# Fitting a minibinder to shikimate kinase, one step at a time

The surface this binder covers on an Actinomycetes shikimate kinase is pieced together from several short helices and the loops between them. It mixes exposed hydrophobic side chains with acidic and basic ones. A 68-residue, three-helix minibinder lies across it, making most of its contacts through its first two helices.

The target sequence: MVSRSGEERAAQVAGDEGARGRSGVRPSATEGMSGEERAAQVAGDEGARGRSGVRPSATEGMSGEERGDGGARPRVVLIGPPGAGKSTVGRLLAERWGLDLVDTDAEVESATGRTISDIFVEDGEPAFRALEVEAVRAAVRRPGVLALGGGAPMQEPVQELIADLPVVLLEVGIADASPRIGFDRSRPLLSVNPRAQWSRLMEQRRPTYARLADVVVDTSGRSADDVATAVAAALEDGAP

The starting binder: MKFTEEEIKEAGKELIKIFAEEEGVSLTEGYDFYRMNLEMLEEVLKKSDSPEEFIEEVKKILEKAKKQ

The two are predicted to dock like this:
Amino acid sequence: MVSRSGEERAAQVAGDEGARGRSGVRPSATEGMSGEERAAQVAGDEGARGRSGVRPSATEGMSGEERGDGGARPRVVLIGPPGAGKSTVGRLLAERWGLDLVDTDAEVESATGRTISDIFVEDGEPAFRALEVEAVRAAVRRPGVLALGGGAPMQEPVQELIADLPVVLLEVGIADASPRIGFDRSRPLLSVNPRAQWSRLMEQRRPTYARLADVVVDTSGRSADDVATAVAAALEDGAP
Amino acid sequence: MKFTEEEIKEAGKELIKIFAEEEGVSLTEGYDFYRMNLEMLEEVLKKSDSPEEFIEEVKKILEKAKKQ
Repeated sequence: MVSRSGEERAAQVAGDEGARGRSGVRPSATEGMSGEERAAQVAGDEGARGRSGVRPSATEGMSGEERGDGGARPRVVLIGPPGAGKSTVGRLLAERWGLDLVDTDAEVESATGRTISDIFVEDGEPAFRALEVEAVRAAVRRPGVLALGGGAPMQEPVQELIADLPVVLLEVGIADASPRIGFDRSRPLLSVNPRAQWSRLMEQRRPTYARLADVVVDTSGRSADDVATAVAAALEDGAP
Repeated sequence: MKFTEEEIKEAGKELIKIFAEEEGVSLTEGYDFYRMNLEMLEEVLKKSDSPEEFIEEVKKILEKAKKQ
């Protein structure tokens, strides 16, 4: 994965020399699959029954079939580039609504007992992306605030899974970091600012985020609490 | 340059975590950073004598980039 002059691309990590049965072992130590799953179950059973059992006679003029009973789906799906505060804002929203924050990266680690770095390096990006789709598939059938990793919305199956959910894009204004990229053939790769490459990737993703979003909230210069308030307000206007 | 394949893999896992922490992003976004910079990483690896040196040199590059 290291050298391309050896032409051993990152994908090589998946099979070639490393396939000798080494470090495929993944300790299932940490937060894996435990606590959150059970806590969410318990919370859904007891607390919701007392209050949400007051479904206003369902006479809100809606057929019971359009959204099923709503309690089995995310209240909101948060997407956006790095630095937009998806997890922080998502946590604040989850606290406000008495829901769990569902972070797809954490869900993949819990389901596999492996860290994401291990999966990428040992199994490759396609394997991780398949696990990511499955994590979203499970998450869209549970209540919560769903925060997607930055690359998850690029996958068509993910786009299909969230198509009828309320999707909020948390957008950042691009503080101009104007990378000092000199076109200098005598100083090739080490002179390139690593953040410029990453910013280019984020700009490539922006049209997809914009297409998927039902609501866009600008996070620039705002506290996470202000952003959470804006998201909540926008969802009250649009729907459930 | 006397790294085994396993040492290279372990350094890669560590670098992905470092990228994520330094940029304040998820591990999947740290991987995006890693893969977008593979050519730079290859050049540093060629000049490094140990995995620890490799990681430290990459950290220096990241720190310098923060000032830009």

All structures and outcomes here come from a structure prediction model, so real binding may differ. Each step changes the template, meaning the best design so far. Changes are always in the binder, and any residue numbered above 68 is the target's.

## 1. E23D

With E23D, predicted affinity is lower. In the template, E23 on helix 1 forms a salt bridge with the target's R195 and rests against W198. Aspartate keeps the charge but is one carbon shorter, so it may struggle to reach these partners. The variant cannot be placed reliably on the target, and E23 stays.

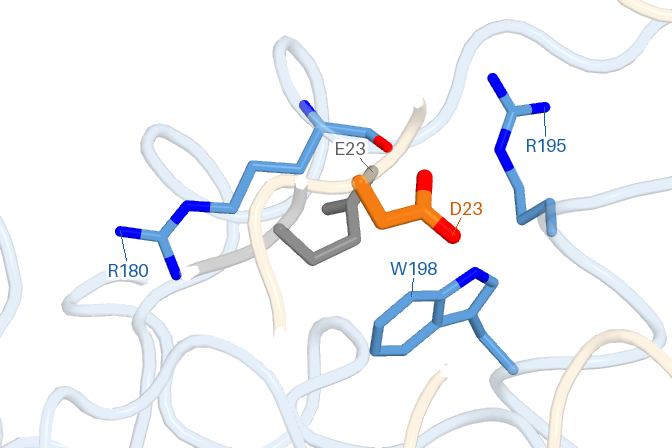
E23D beside target R180, R195 and W198, with the old side chain in gray, the new one in orange and target residues in blue. Each close-up shows one of several predicted models, with close polar atoms joined by dashes; a bond that most other predictions lack is treated as absent in the text.

## 2. E6G + K9L + L27A + F33H

E6G + K9L + L27A + F33H is predicted to bind much worse, and its position on the target is uncertain. Removing E6 could ease repulsion from target E122, but K9L gives up a salt bridge to that same residue. L27A trims the side chain touching I116, and F33H puts a more polar ring where phenylalanine meets P194, R195 and W198. No one change can be blamed, and the set is dropped.

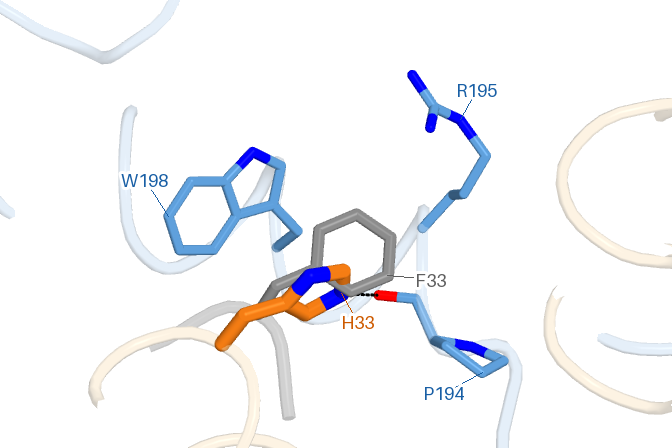
F33H with target P194, R195 and W198.

## 3. D32N

The single change D32N is computed to be strongly unfavorable. D32, on helix 2, forms salt bridges with target R129 and R205 and touches L201, with the acidic E125 nearby. Asparagine has nearly the same shape but no charge, and it leaves no dependable binding geometry. Attraction to the arginines seems to outweigh any repulsion from E125, and D32 is kept.

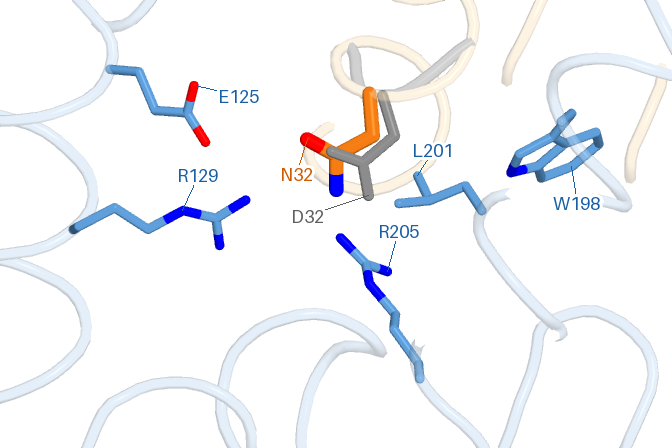
D32N, laid onto the earlier design's pose, with target E125, R129, W198, L201 and R205.

## 4. T28I + E29Y + N37L

The modelled interface deteriorates sharply with T28I + E29Y + N37L. All three replace polar side chains on helix 2 with more hydrophobic ones. T28 touches target F128 and N37 touches P194, while E29 pairs with K86 and hydrogen bonds to the G150 backbone. Losing that carboxylate is a plausible cause, but the changes are not separated and the new pose is too uncertain to read. None is kept.

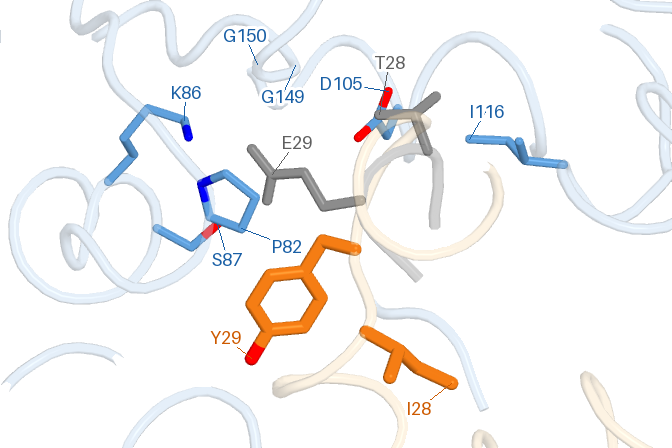
E29Y and T28I among target P82, K86, D105, I116 and G150.

## 5. Y31N + F33H + V44I + K66P

Predicted affinity is far lower for Y31N + F33H + V44I + K66P, again without a trustworthy pose. Y31N removes the ring lying against target F120 and E125, and F33H alters the ring beside W198. V44 has no lasting target contact and K66 only grazes R195, though a proline could disturb the end of helix 3. F33H has now appeared in two discarded sets, which is suggestive but does not isolate it.

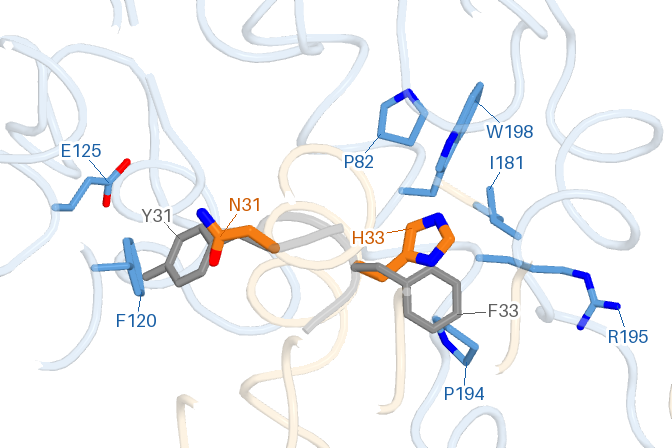
Y31N and F33H near target F120, E125, P194, R195 and W198.

## 6. T28S

T28S is predicted to be beneficial. Threonine, near the start of helix 2, simply rests on target F128. Serine keeps that contact, adds one with I116, and hydrogen bonds to D105 through both backbone and side chain. Shedding a methyl group probably lets the helix settle closer to this aspartate. Although binder K9 loses its salt bridge to E122, this design becomes the template.

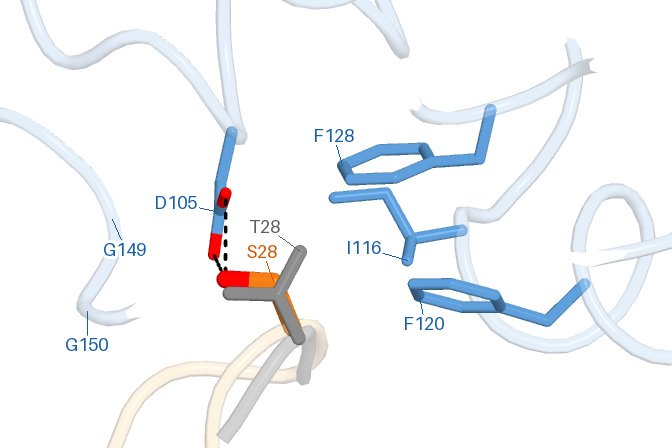
T28S with target D105, I116, F120 and F128.

## 7. L27E

Next door, L27E gives higher predicted affinity. Leucine offers only a hydrophobic contact with target I116. Glutamate still touches I116, but also hydrogen bonds to the backbone of I116 and S117, while its own backbone bonds to D105. These gains apparently outweigh sitting near the like-charged E109. The binder's K9 also regains its salt bridge to E122, and E27 is carried forward.

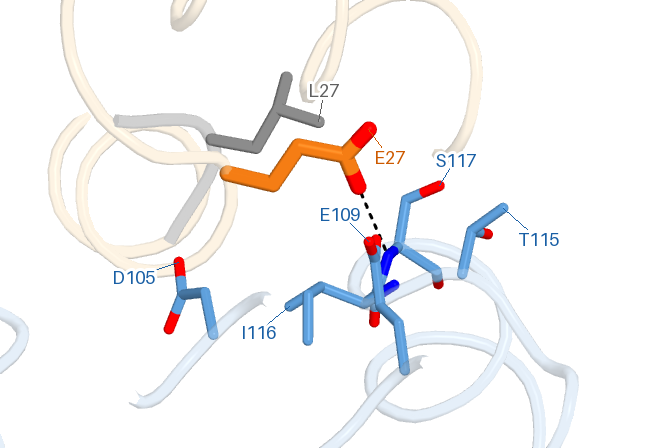
L27E with target D105, E109, T115, I116 and S117.

## 8. K46E

K46E is predicted to be neutral. Neither lysine nor glutamate at this helix 2 position makes steady contact with the target, which likely explains why a full charge reversal matters so little. The pose shifts, but the template is unchanged.

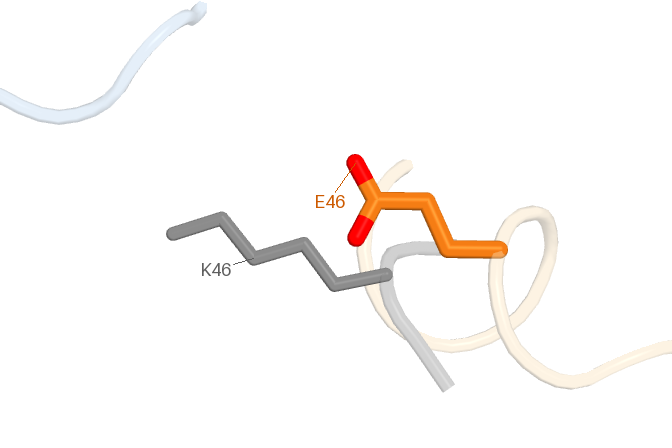
K46E, with no target residue close enough to draw.

## 9. D32V

The D32V variant is predicted to bind worse. Valine touches target W198 but cannot replace the aspartate's salt bridges to R129 and R205. The binder shifts, and its E29 leaves K86 to pair with R205. Together with D32N, this suggests that the site calls for a negative charge, so D32 remains.

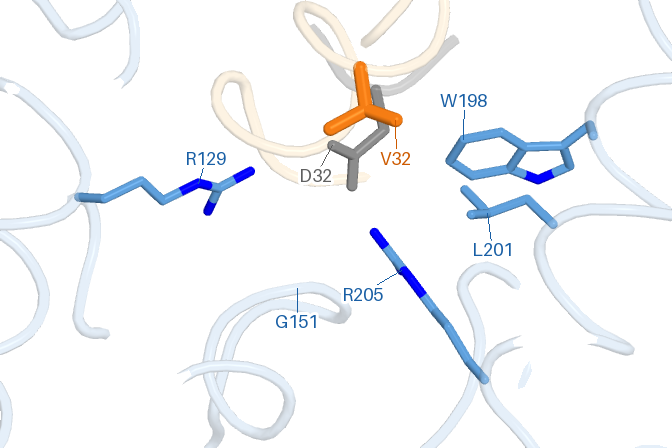
D32V with target R129, G151, W198, L201 and R205.

## 10. I8P

I8P is computed to be unfavorable. Neither residue has a stable target contact, but proline lacks the backbone NH that a helix needs and probably distorts helix 1. Consistent with that, the pose moves, binder K9 loses its salt bridge to E122, and binder K17 leaves S117. The isoleucine stays.

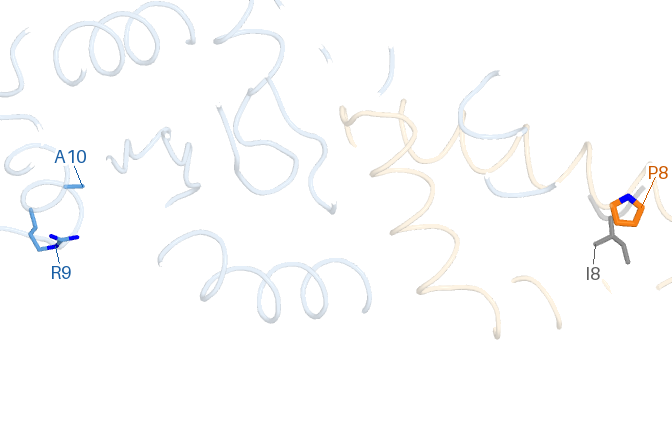
I8P near the target's R9 and A10.

## 11. E42W

Predicted affinity is lower with E42W. The glutamate on helix 2 has no steady partner, whereas tryptophan reaches the target's A10, near its N-terminus. Meanwhile binder F33 loses R195, N37 loses a hydrogen bond to the P194 backbone, and M40 loses P194. A peripheral contact seems a poor trade for these central ones, and the change is dropped.

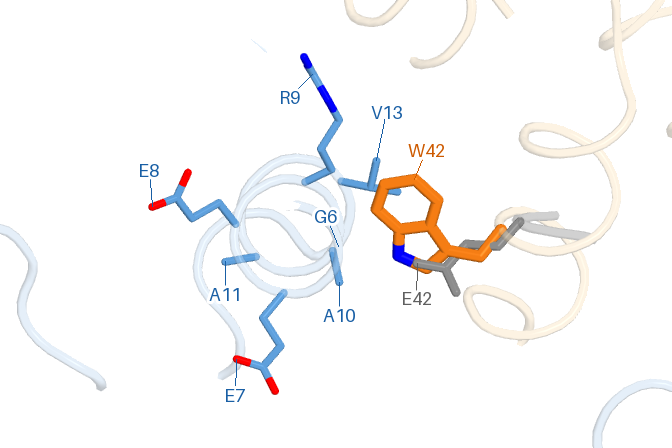
E42W beside target residues including E8, R9, A10 and A11.

## 12. G12A + E22V + A65P

With G12A + E22V + A65P, the modelled interface improves. Position 12 only brushes target V121 before and after, though alanine generally stabilizes a helix better than glycine. V22 gains a faint contact with R195, while P65 gives up alanine's contacts with P194 and R195. The pose shifts and binder M40 meets V192. The contacts do not clearly explain the gain, and all three changes enter the template together.

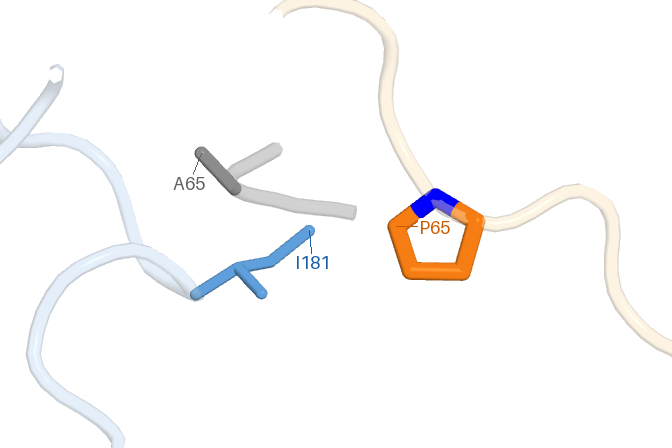
A65P near target I181, with the old binder laid onto the new pose.

## 13. A12G + R35M + P65A

A12G + R35M + P65A is predicted to be deleterious. Two of these undo changes from the previous step, with little difference in their own contacts. R35M removes a salt bridge that the helix 2 arginine now makes with target E125. The pose shifts, and binder F33 and I61 both lose P194. The missing bridge is a reasonable suspect, though not isolated here, and the template holds.

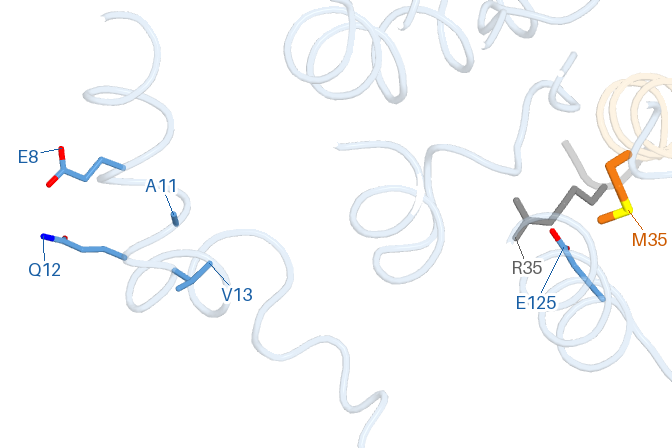
R35M with the target's E125, E8, A11, Q12 and V13.

## 14. E27Y + Y34F + E42V + P65V

For E27Y + Y34F + E42V + P65V, predicted affinity is much lower. Tyrosine still touches target I116 but lacks glutamate's hydrogen bond to the S117 backbone. Positions 34 and 42 make no lasting contacts either way, and V65 picks up P194 and R195 while binder F33 loses P194. The lost hydrogen bond may contribute, but the effects cannot be untangled. The set is discarded.

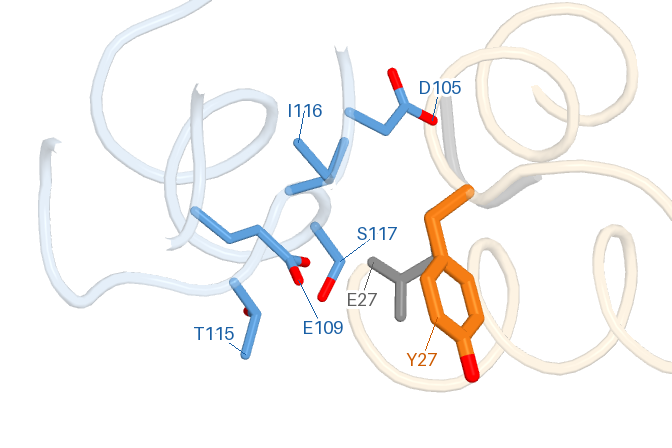
E27Y with target D105, E109, T115, I116 and S117.

## 15. N37P

On its own, N37P is computed to be highly unfavorable. Asparagine sits against target P194 and Q197, and proline holds neither. Placed in the middle of helix 2, it probably bends the main binding helix. The damage spreads as the pose shifts: binder E23 loses its salt bridge to R195, E29 loses G150, and F33 loses P194. N37 is retained.

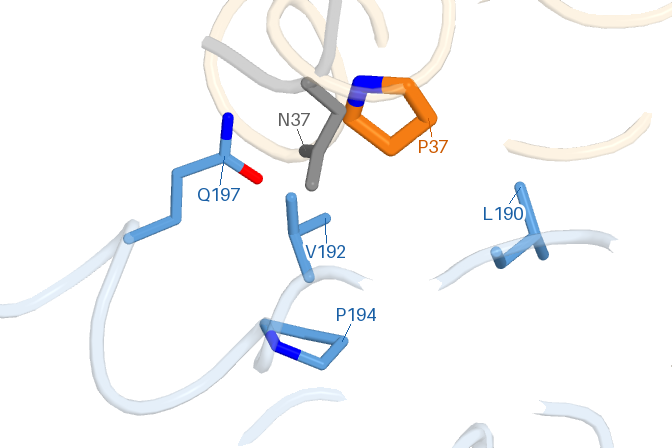
N37P with target L190, V192, P194 and Q197.

## 16. V25I + K46E + P65A + K66A

The combination V25I + K46E + P65A + K66A is predicted to bind better. I25, in the loop before helix 2, keeps valine's contact with target P82 using a larger side chain. A65 returns to P194 and R195, A66 skims R195, and E46 stays off the interface. In the shifted pose, binder D32 regains L201 and F33 regains R195.

Closer packing may explain the gain, but no single change earns the credit: K46E was neutral alone, and P65A also belonged to the losing set in step 13. All four are carried forward.

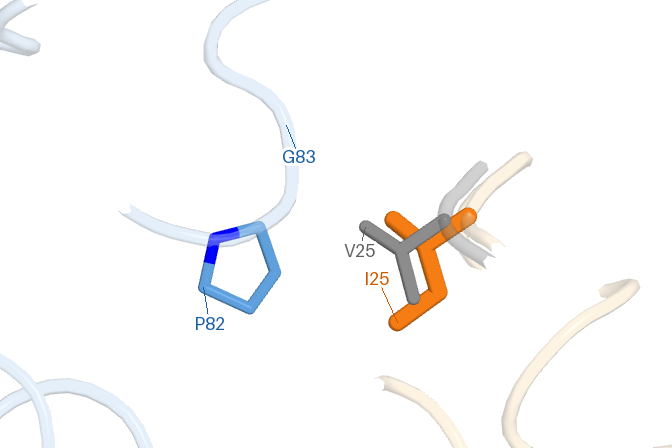
V25I with target P82 and G83.

## 17. E27K + M40F + E42R + Q68V

E27K + M40F + E42R + Q68V is predicted to be severely deleterious. K27 turns repulsion from target E109 into a salt bridge, but loses the hydrogen bond to the S117 backbone. F40 settles against L190 and P194, R42 gives up a contact with the target's M1, and V68 just reaches F183. As the binder shifts, its F33, M36 and I61 lose R195, Q197 and P194, respectively. Attractive new contacts do not rescue the set, and it is dropped.

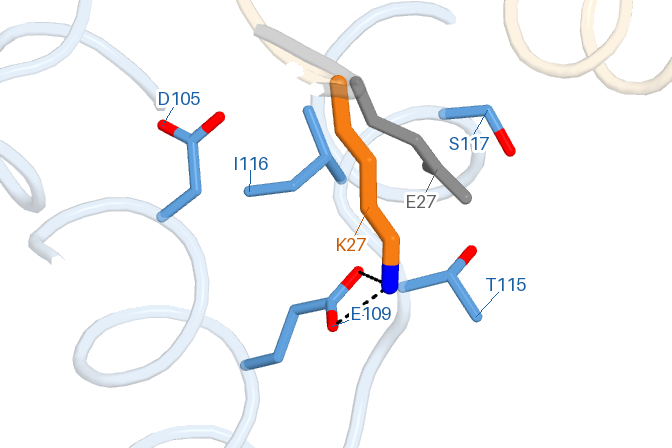
E27K with target D105, E109, T115, I116 and S117.

## 18. R35M

With R35M alone, the modelled interface deteriorates. Arginine forms a salt bridge with target E125 despite lying near the like-charged R205. Methionine makes no steady contact, the pose moves, and binder F33 loses R195. This supports the suspicion from step 13 that the positive charge is useful here, so R35 stays.

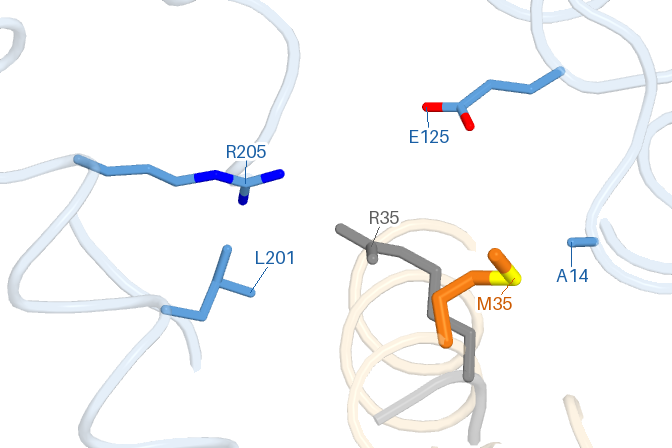
R35M with the target's A14, E125, L201 and R205.

## What this target wants

The best design comes from step 16 and carries G12A + E22V + V25I + L27E + T28S + K46E + K66A relative to the start. Its predicted binding is far better, and its interface is modelled with confidence.

The final binder: MKFTEEEIKEAAKELIKIFAEVEGISESEGYDFYRMNLEMLEEVLEKSDSPEEFIEEVKKILEKAAKQ

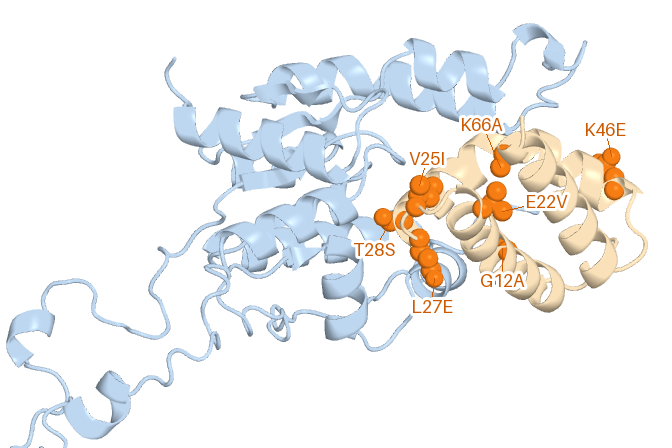
The final complex, with the target in pale blue, the binder in pale orange and side chains that differ from the start as orange spheres.

The predictions favor an interface carried by helix 2. At its start, they prefer glutamate at 27 to hydrogen bond with the target's S117 backbone, and a small serine at 28 beside D105. Further along, they favor an acid at 32 facing R129 and R205, and arginine at 35 facing E125. On helix 1, position 23 does better with the longer glutamate, which reaches R195.

Other contacts persist without being tested alone. Binder E29 pairs with K86, K9 and K13 meet the acidic patch around E122, and the rings of Y31 and F33 cover F120 and the P194, R195 and W198 surface. Helix 3 adds hydrophobic contacts with P194.

The predictions argue against neutralizing positions 32 or 35, shortening 23, adding a bulky tryptophan at 42, and placing proline within a helix at 8 or 37. They favor keeping the central charge pairs and adding hydrogen bonds around the start of helix 2.